The target is a RusA family crossover junction endodeoxyribonuclease from Pseudoflavonifractor phocaeensis. Its site is mostly helical, with charged side chains at one end and an alanine and a tryptophan toward the other.

Target sequence: MVEFTVPGIHGKDRPRMTRGGHVYTPKATEDFEAKVQWHFRRAVHGPIVPLEGPVSVTIKAYHPIPRSAPKYKQQAMLSGDLVPLTKPDADNVLKLVLDALNGLAYLDDKQVTRLRYQKRYALEPAVYVRVEEAVREA

The binder is a 117-residue nanobody (VHH), starting from: QVQLVESGGGLVQPGGSLRLSCAASRSISDPFRVGWYRQAPGKERESVASHLSYGNPKYADSVKGRFTISRDNAKNTVYLQMNSLKPEDTAVYYCTTFDVERDERSWGQGTQVTVSS

This is the structural model for those sequences.
């Protein structure tokens, strides 16, 4: 089992909703992929040995609490009473993380047979990742 | 900040090959991601190839099988081997490094590659 948290949050092929109408560049996607890989490397002690069998992946995406939101909403976001309905979309973040870990955590992301993805709010955006051998459901 | 100097660009016929080199002013080993971007006239800069030392290289679909990124950490040098060049590969090619630890990207000044008969 390997787990780590990456500061920030980005998705692959992010939607074109930008502040001021600018298109997000592939550079930001590649930079975040590099951050995923680096935090994975730091979490692995010794040589990287990709898993070869079925894999279970857990992701918790921590979306930033908007500073412009009323304080009662910010408090509900901190408590978990409100959950993110905001970009980046889960499938885009998932694709970025799975692609980044090919050849590192596992040989190929086709090995992922179980996946859990949750959105949460947090004061600082982050992506929590856990990768482990898949265990048959009891 | 890392200073990056590209070389090896030039004019080449379709089907030809070029090797681009990028000398870095200091160590580019872990935790650096190295890469090549290109920008054709009137187009946005696009990723061509990238590599982090403990992951697989990644390539744009348009260059897979034709281009190979490599690095020599002992010489602080990044390479792009370009084979089977096409006119659509004509662009300014930029070397780039991303220091993951410092969240800091550096760019070279670029080298022109022109593929024309």
């Amino acid at each position: 089992m390997v787990e780590f948290t990456v500061p920030g949050i980005h998705g692959k092929d992010r939607p074109r909703m930008t502040r001021g109408g600018h298109v997000y560049t592939p550079k930001a996607t590649e930079d975040f992929e590099a951050k995923v890989q680096w935090h994975f490397r730091r979490a692995v002690h010794g040589p990287i040995v990709p898993l070869e069998g079925p894999v279970s992946v857990t992701i918790k995406a921590y979306h930033p609490i908007p500073r412009s939101a009323p304080k009662y909403k910010q408090q509900a976001m901190l408590s978990g009473d409100l959950v993110p309905l905001t970009k980046p979309d889960a499938d885009n973040v998932l694709k970025l993380v799975l692609d980044a870990l090919n050849g590192l955590a596992y040989l190929d992301d086709k090995q992922v047979t179980r996946l859990r993805y949750q959105k949460r709010y947090a004061l600082e955006p982050a992506v929590y990742v856990r990768v482990e051998e898949a265990v048959r459901e009891a | 900040q890392v200073q990056l100097v590209e070389s090896g660009g030039g004019l080449v016929q379709p089907g030809g090959s070029l090797r681009l080199s990028c000398a870095a002013s200091r160590s580019i080993s872990d935790p650096f991601r190295v890469g090549w971007y290109r920008q054709a006239p009137g187009k946005e800069r696009e990723s061509v190839a990238s590599h982090l030392s403990y992951g697989n290289p990644k390539y744009a679909d348009s260059v897979k099988g034709r281009f190979t990124i490599s690095r020599d950490n002992a010489k602080n040098t990044v390479y792009l081997q370009m084979n089977s060049l096409k006119p659509e590969d004509t662009a300014v090619y930029y070397c780039t490094t991303f220091d993951v630890e410092r969240d800091e990207r550096s760019w070279g000044q670029g080298t022109q590659v022109t593929v024309s008969s």

Numbering is sequential along each chain, not by an antibody scheme. Every structure here, like every gain, loss or tie, is computed rather than measured.

Initially, the nanobody's Arg33, Lys58 and Arg105 form salt bridges with target Glu30, Glu33 and Asp31, respectively, while all three CDR loops touch target Trp38. Each variant is built on and compared with the reference, the best design so far.

## Variant 1: positions 58 and 98

Lys58→Tyr with Phe98→Gln is predicted to be unfavorable for binding. In the reference, CDR2's Lys58 pairs with target Glu33, and CDR3's Phe98 rests against target Asp31 and Ala34. The variant cannot be placed reliably on the target. Losing either the charge pair or the ring's packing could be responsible.

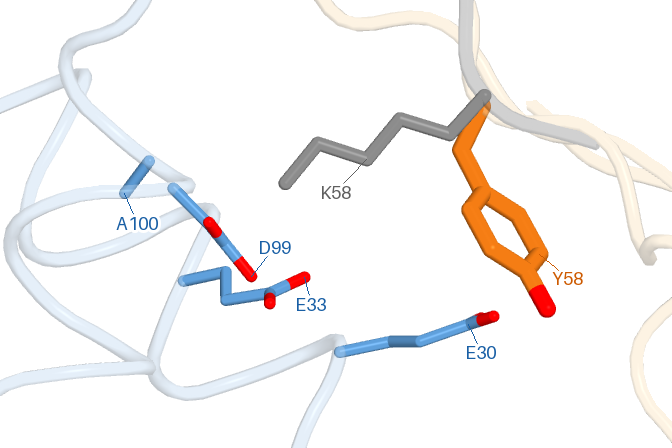
Lys58→Tyr overlaid on the reference pose, with the old side chain gray, the new one orange, and target Glu30, Glu33, Asp99 and Ala100 blue. The close-ups each come from a single predicted structure, whose polar contacts are dashed; the discussion ignores those that don't recur across predictions.

## Variant 2: positions 30 and 54

The predicted affinity of the variant with Asp30→Glu and Tyr54→Thr comes out behind the reference. Asp30 in CDR1 only grazes target Trp38, whereas Tyr54 in CDR2 lies across target Gln37, Trp38, Arg41 and Ile48. No dependable pose emerges. Threonine may be too short to cover that patch, although its effect is not isolated.

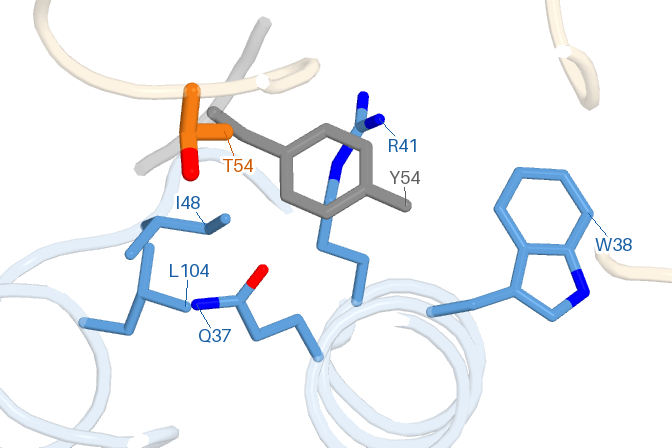
Tyr54→Thr beside target Gln37, Trp38, Arg41, Ile48 and Leu104.

## Variant 3: positions 98 and 105

What Phe98→Tyr and Arg105→Ser do to modelled binding is improve it greatly. In CDR3, Tyr98 keeps the contact with target Asp31 but not Ala34. Arg105 lay against target Lys27 and formed a salt bridge with Asp31; Ser105 hydrogen-bonds to both. Target Lys27 also gains a contact with binder Thr96, though it now sits near the like-charged binder Arg33.

A small, neutral hydroxyl plausibly suits this lysine better than a bulky positive group does, but this comparison cannot divide the credit. Both substitutions are carried forward.

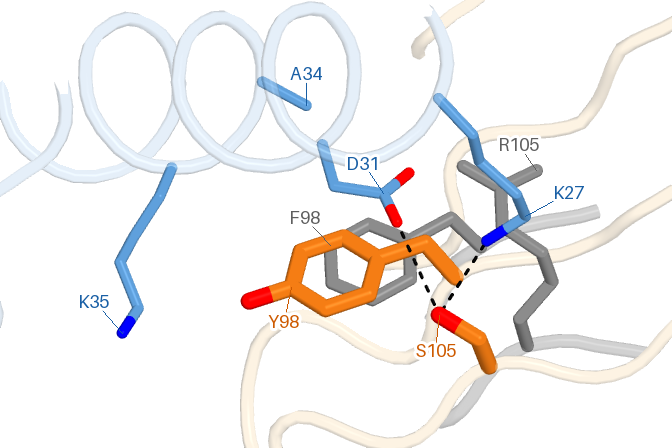
Phe98→Tyr and Arg105→Ser with target Lys27, Asp31, Ala34 and Lys35.

## Variant 4: position 98

According to the structural model, Tyr98→Arg sharply decreases binding. The ring that leaned on target Asp31 is gone, and the nanobody's placement becomes uncertain. Arginine might seem a natural partner for aspartate, but target Lys27 and Lys35 flank it and binder Arg33 already pairs with it, so more positive charge may be unwelcome.

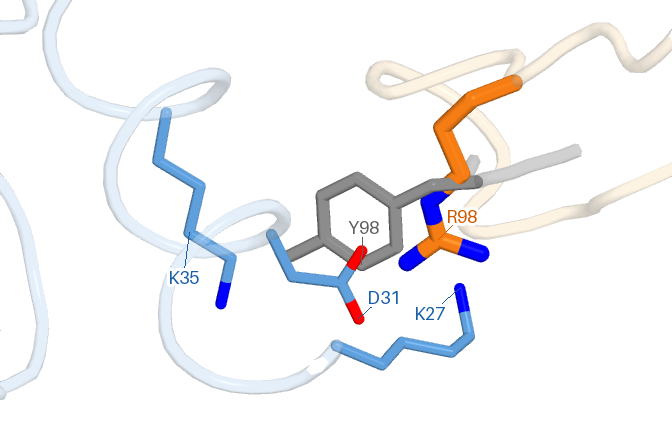
Tyr98→Arg beside target Lys27, Asp31 and Lys35.

## Variant 5: positions 98 and 106

Tyr98→Lys with Ser106→Lys is computed to be highly unfavorable for binding. In the reference, Tyr98 meets target Asp31, and Ser106, also in CDR3, just brushes target Lys27. The variant has no trustworthy pose. Ring loss and repulsion from the target's lysines are both plausible causes.

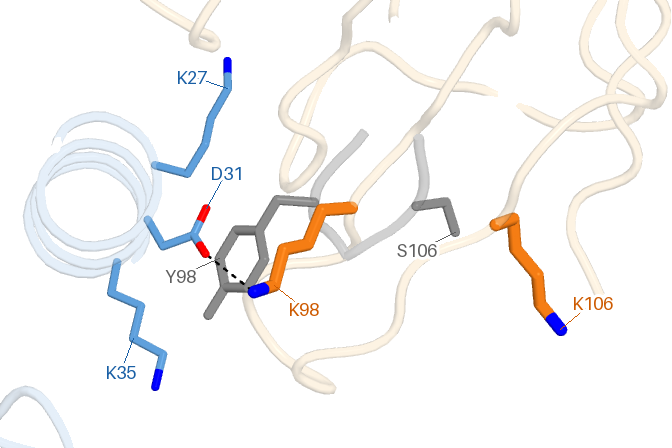
Tyr98→Lys and Ser106→Lys with target Lys27, Asp31 and Lys35.

## Variant 6: positions 33 and 100

With Arg33→Met and Val100→Thr, predicted affinity falls far behind the reference. CDR1's Arg33 forms salt bridges with target Glu30 and Asp31 and touches Ala34, while CDR3's Val100 sits against target Ala34, Lys35 and Trp38. The new contacts cannot be assigned. Methionine cannot make salt bridges, and threonine brings a hydroxyl to a largely nonpolar contact, so either could hurt.

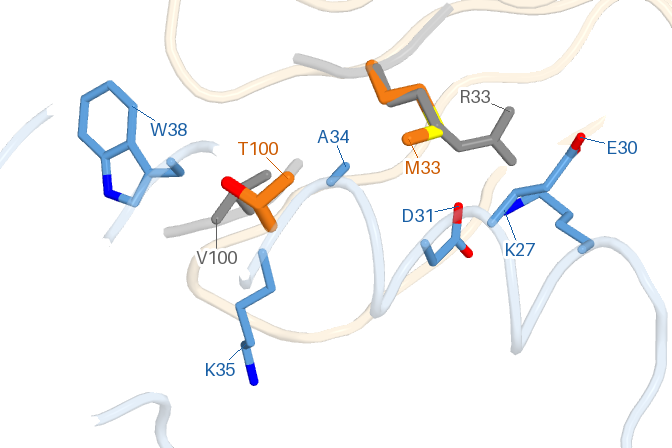
Arg33→Met and Val100→Thr overlaid on the reference pose, with target Lys27, Glu30, Asp31, Ala34, Lys35 and Trp38.

## Variant 7: positions 30 and 103

The expected effect of Asp30→Gly and Asp103→Arg is to reduce binding greatly. Binder Asp30 and CDR3's Asp103 hardly reach target Trp38 and Lys35, respectively, and the variant finds no convincing placement, so contacts do not explain the loss. Glycine might loosen CDR1, or arginine might repel target Lys35.

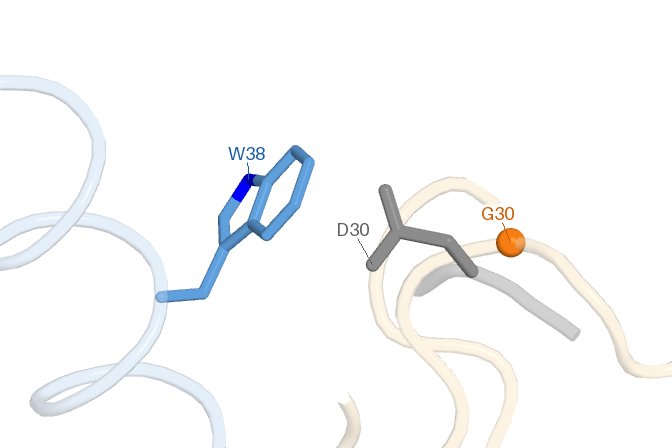
Asp30→Gly overlaid on the reference pose, near target Trp38.

## Variant 8: positions 33 and 52

In the model, Arg33→Gln with Leu52→Ile strongly decreases binding. Glutamine lacks the charge that pairs Arg33 with target Glu30 and Asp31. Isoleucine branches closer to the backbone than CDR2's Leu52 and may fit less well against target Ala34 and Gln37. With two changes and an unresolved pose, both explanations are tentative.

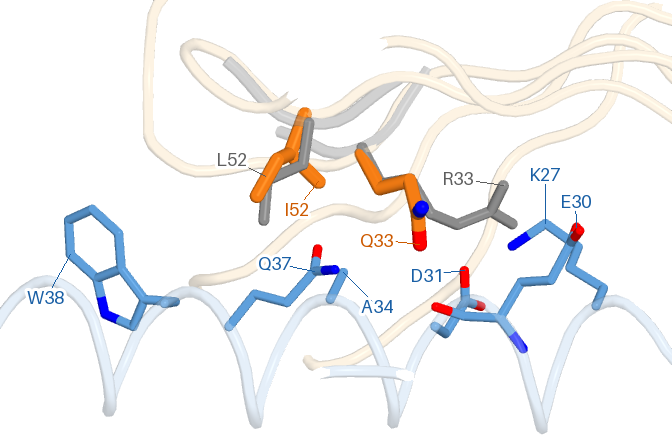
Arg33→Gln and Leu52→Ile overlaid on the reference pose, with target Lys27, Glu30, Asp31, Ala34, Gln37 and Trp38.

## Variant 9: positions 33 and 98

Arg33→Gln with Tyr98→His is predicted to be very unfavorable for binding. Both original residues touch target Asp31, and the variant yields no reliable complex. The smaller, more polar histidine ring may contribute. Still, all three variants lacking Arg33 fare badly, which suggests that its salt bridges matter, although each carries a second substitution.

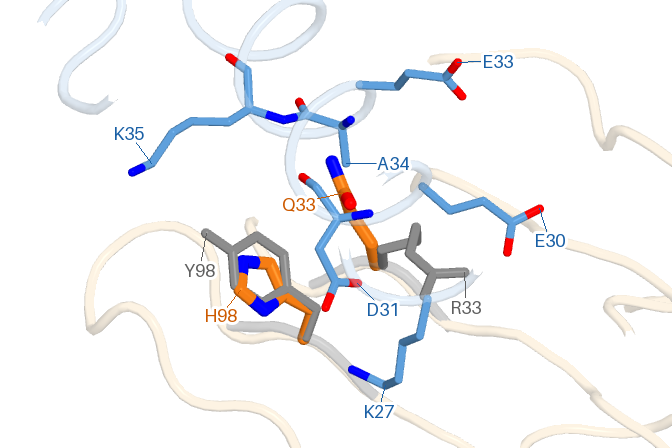
Arg33→Gln and Tyr98→His overlaid on the reference pose, with target Lys27, Glu30, Asp31, Glu33, Ala34 and Lys35.

## Variant 10: positions 30 and 54

The computed affinity of the variant with Asp30→Glu and Tyr54→Leu comes out ahead of the reference. The binder's longer Glu30 now rests on target Trp38. Tyr54 touched target Trp38 and Arg41 in the reference, whereas Leu54 touches Gln37 and Arg41.

Variant 2 also carries Asp30→Glu, so the contrast hints that leucine's longer nonpolar side chain suits position 54 better than threonine, though the two backgrounds differ in CDR3. Both substitutions enter the reference.

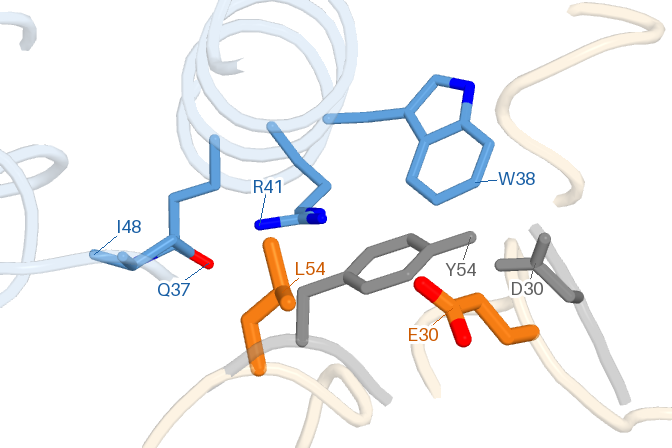
Tyr54→Leu and Asp30→Glu with target Gln37, Trp38, Arg41 and Ile48.

## Variant 11: positions 50 and 103

What Ser50→Ala and Asp103→Leu do to predicted binding is reduce it severely. CDR2's Ser50 only skims target Glu30, as Asp103 does target Lys35, and the variant's pose is uncertain, so contacts offer little explanation. Both variants that replace Asp103 lose heavily, which may mean that a negative charge near target Lys35 is useful.

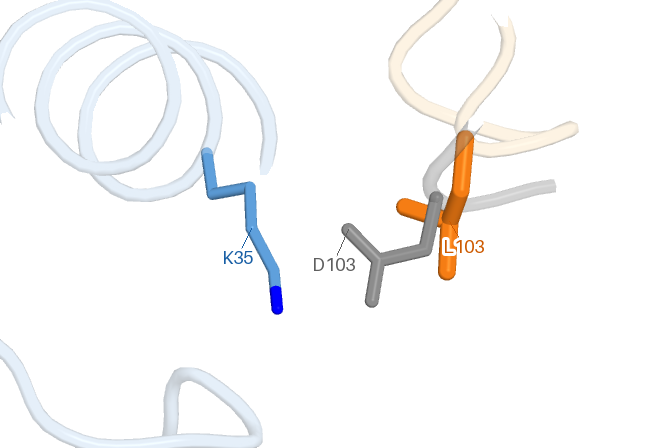
Asp103→Leu beside target Lys35.

## Variant 12: positions 97 and 98

According to the model, Thr97→Ile with Tyr98→Ile greatly decreases binding. In the reference CDR3, Thr97 makes marginal contact with target Lys27, and Tyr98 lies on target Asp31. No clear binding geometry is found. Branched isoleucine may be a poor stand-in for a flat ring, but the change at 97 could also be responsible.

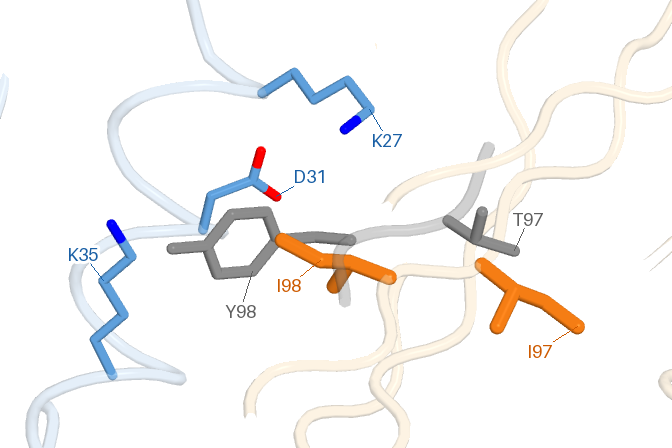
Tyr98→Ile and Thr97→Ile with target Lys27, Asp31 and Lys35.

## Variant 13: position 98

Tyr98→Phe is predicted to be about neutral for binding, and the reference keeps tyrosine. Phenylalanine preserves the contact with target Asp31 and adds one with Lys35, so the hydroxyl appears dispensable. This reversal also points to Arg105→Ser as the likelier source of the gain in variant 3.

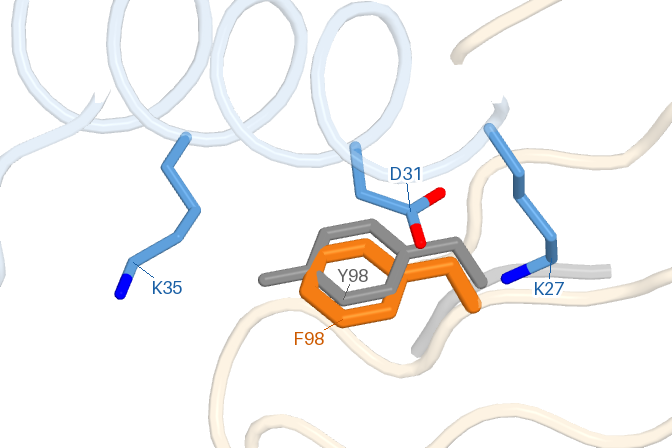
Tyr98→Phe beside target Lys27, Asp31 and Lys35.

## Variant 14: positions 52 and 96

With Leu52→Phe and Thr96→Ala, modelled affinity comes out ahead of the reference. Phe52 retains leucine's contacts with target Ala34 and Gln37 and extends to Trp38. Binder Leu54 also reaches that tryptophan, while binder Glu30 stops resting on it. In CDR3, Ala96 touches target Lys27 as threonine did.

Fuller nonpolar coverage of the tryptophan is a reasonable explanation, though neither substitution is tested alone. Both are kept.

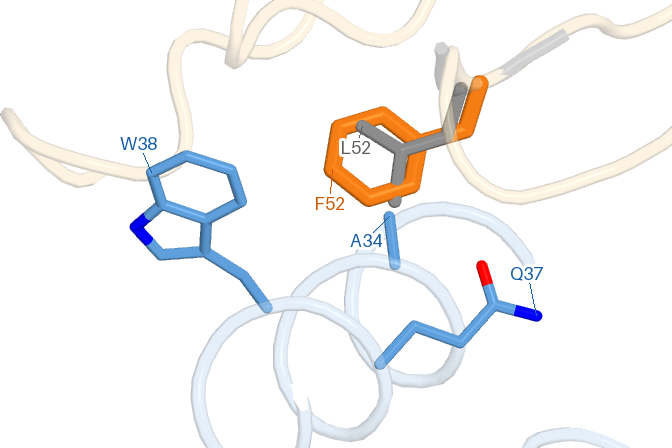
Leu52→Phe beside target Ala34, Gln37 and Trp38.

## Variant 15: positions 50 and 98

The computed effect of Ser50→Thr and Tyr98→Asn is a large reduction in binding. Thr50 grazes target Glu30 as serine did, and Asn98 still meets target Asp31, but binder Phe52 loses its contact with target Trp38. These modest shifts explain the drop only partly. Merely touching the aspartate may be insufficient without a broad ring at 98.

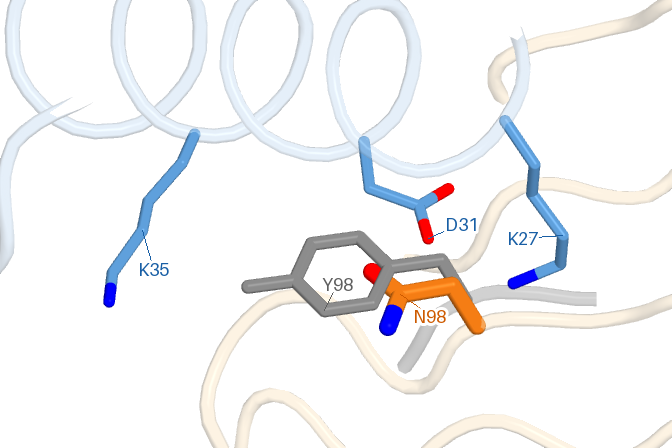
Tyr98→Asn beside target Lys27, Asp31 and Lys35.

## Variant 16: position 31

According to the structural model, Pro31→Ile increases binding. This CDR1 position lies against target Trp38 before and after. Binder Glu30 regains its contact with that tryptophan and binder Leu54 reaches target Leu104, while binder Thr97 loses a backbone hydrogen bond to target Lys27. Isoleucine may fit the tryptophan better, or removing proline may let the loop settle differently. The substitution is kept.

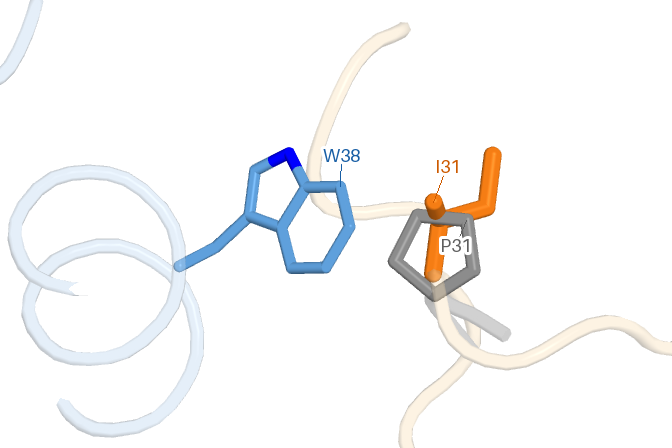
Pro31→Ile beside target Trp38.

## The resulting design

Variant 16 is the best overall, with predicted binding far better than at the start. It carries Asp30→Glu, Pro31→Ile, Leu52→Phe, Tyr54→Leu, Thr96→Ala, Phe98→Tyr and Arg105→Ser.

Final sequence: QVQLVESGGGLVQPGGSLRLSCAASRSISEIFRVGWYRQAPGKERESVASHFSLGNPKYADSVKGRFTISRDNAKNTVYLQMNSLKPEDTAVYYCATYDVERDESSWGQGTQVTVSS

Its interface is modelled with confidence and includes a hydrogen bond from binder Glu101 to target Trp38 and a salt bridge from binder Asp103 to target Lys35.

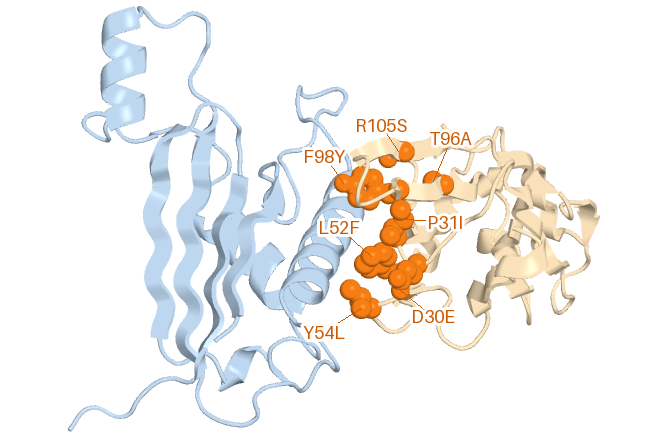
The final complex, with the target pale blue, the binder pale orange, and side chains that differ from the start as orange spheres.

## What this target wants

Around target Trp38 and its neighbors Ala34 and Gln37, the predictions favor nonpolar coverage, supplied by binder Ile31, Phe52, Leu54 and Val100, with binder Glu30 and Glu101 also against the tryptophan. Of these, only Ile31 is supported by a single substitution.

At the charged end of the site, they favor keeping binder Arg33 against target Glu30 and Asp31, and tyrosine or phenylalanine at binder position 98. A small polar residue at 105 appears to suit target Lys27, and an acidic one at 103 to suit target Lys35. The framework contacts remain untested: Tyr37 and Ser47 hydrogen-bond to target Glu30, and Tyr37 and Trp107 lie against target Lys27.

The predictions argue against adding positive charge to CDR3 near the target's lysines, most clearly at position 98. Less directly, paired substitutions warn against removing the binder's Arg33 or Asp103, shortening position 54 to threonine, or trading the six-membered ring at 98 for a smaller polar or branched side chain.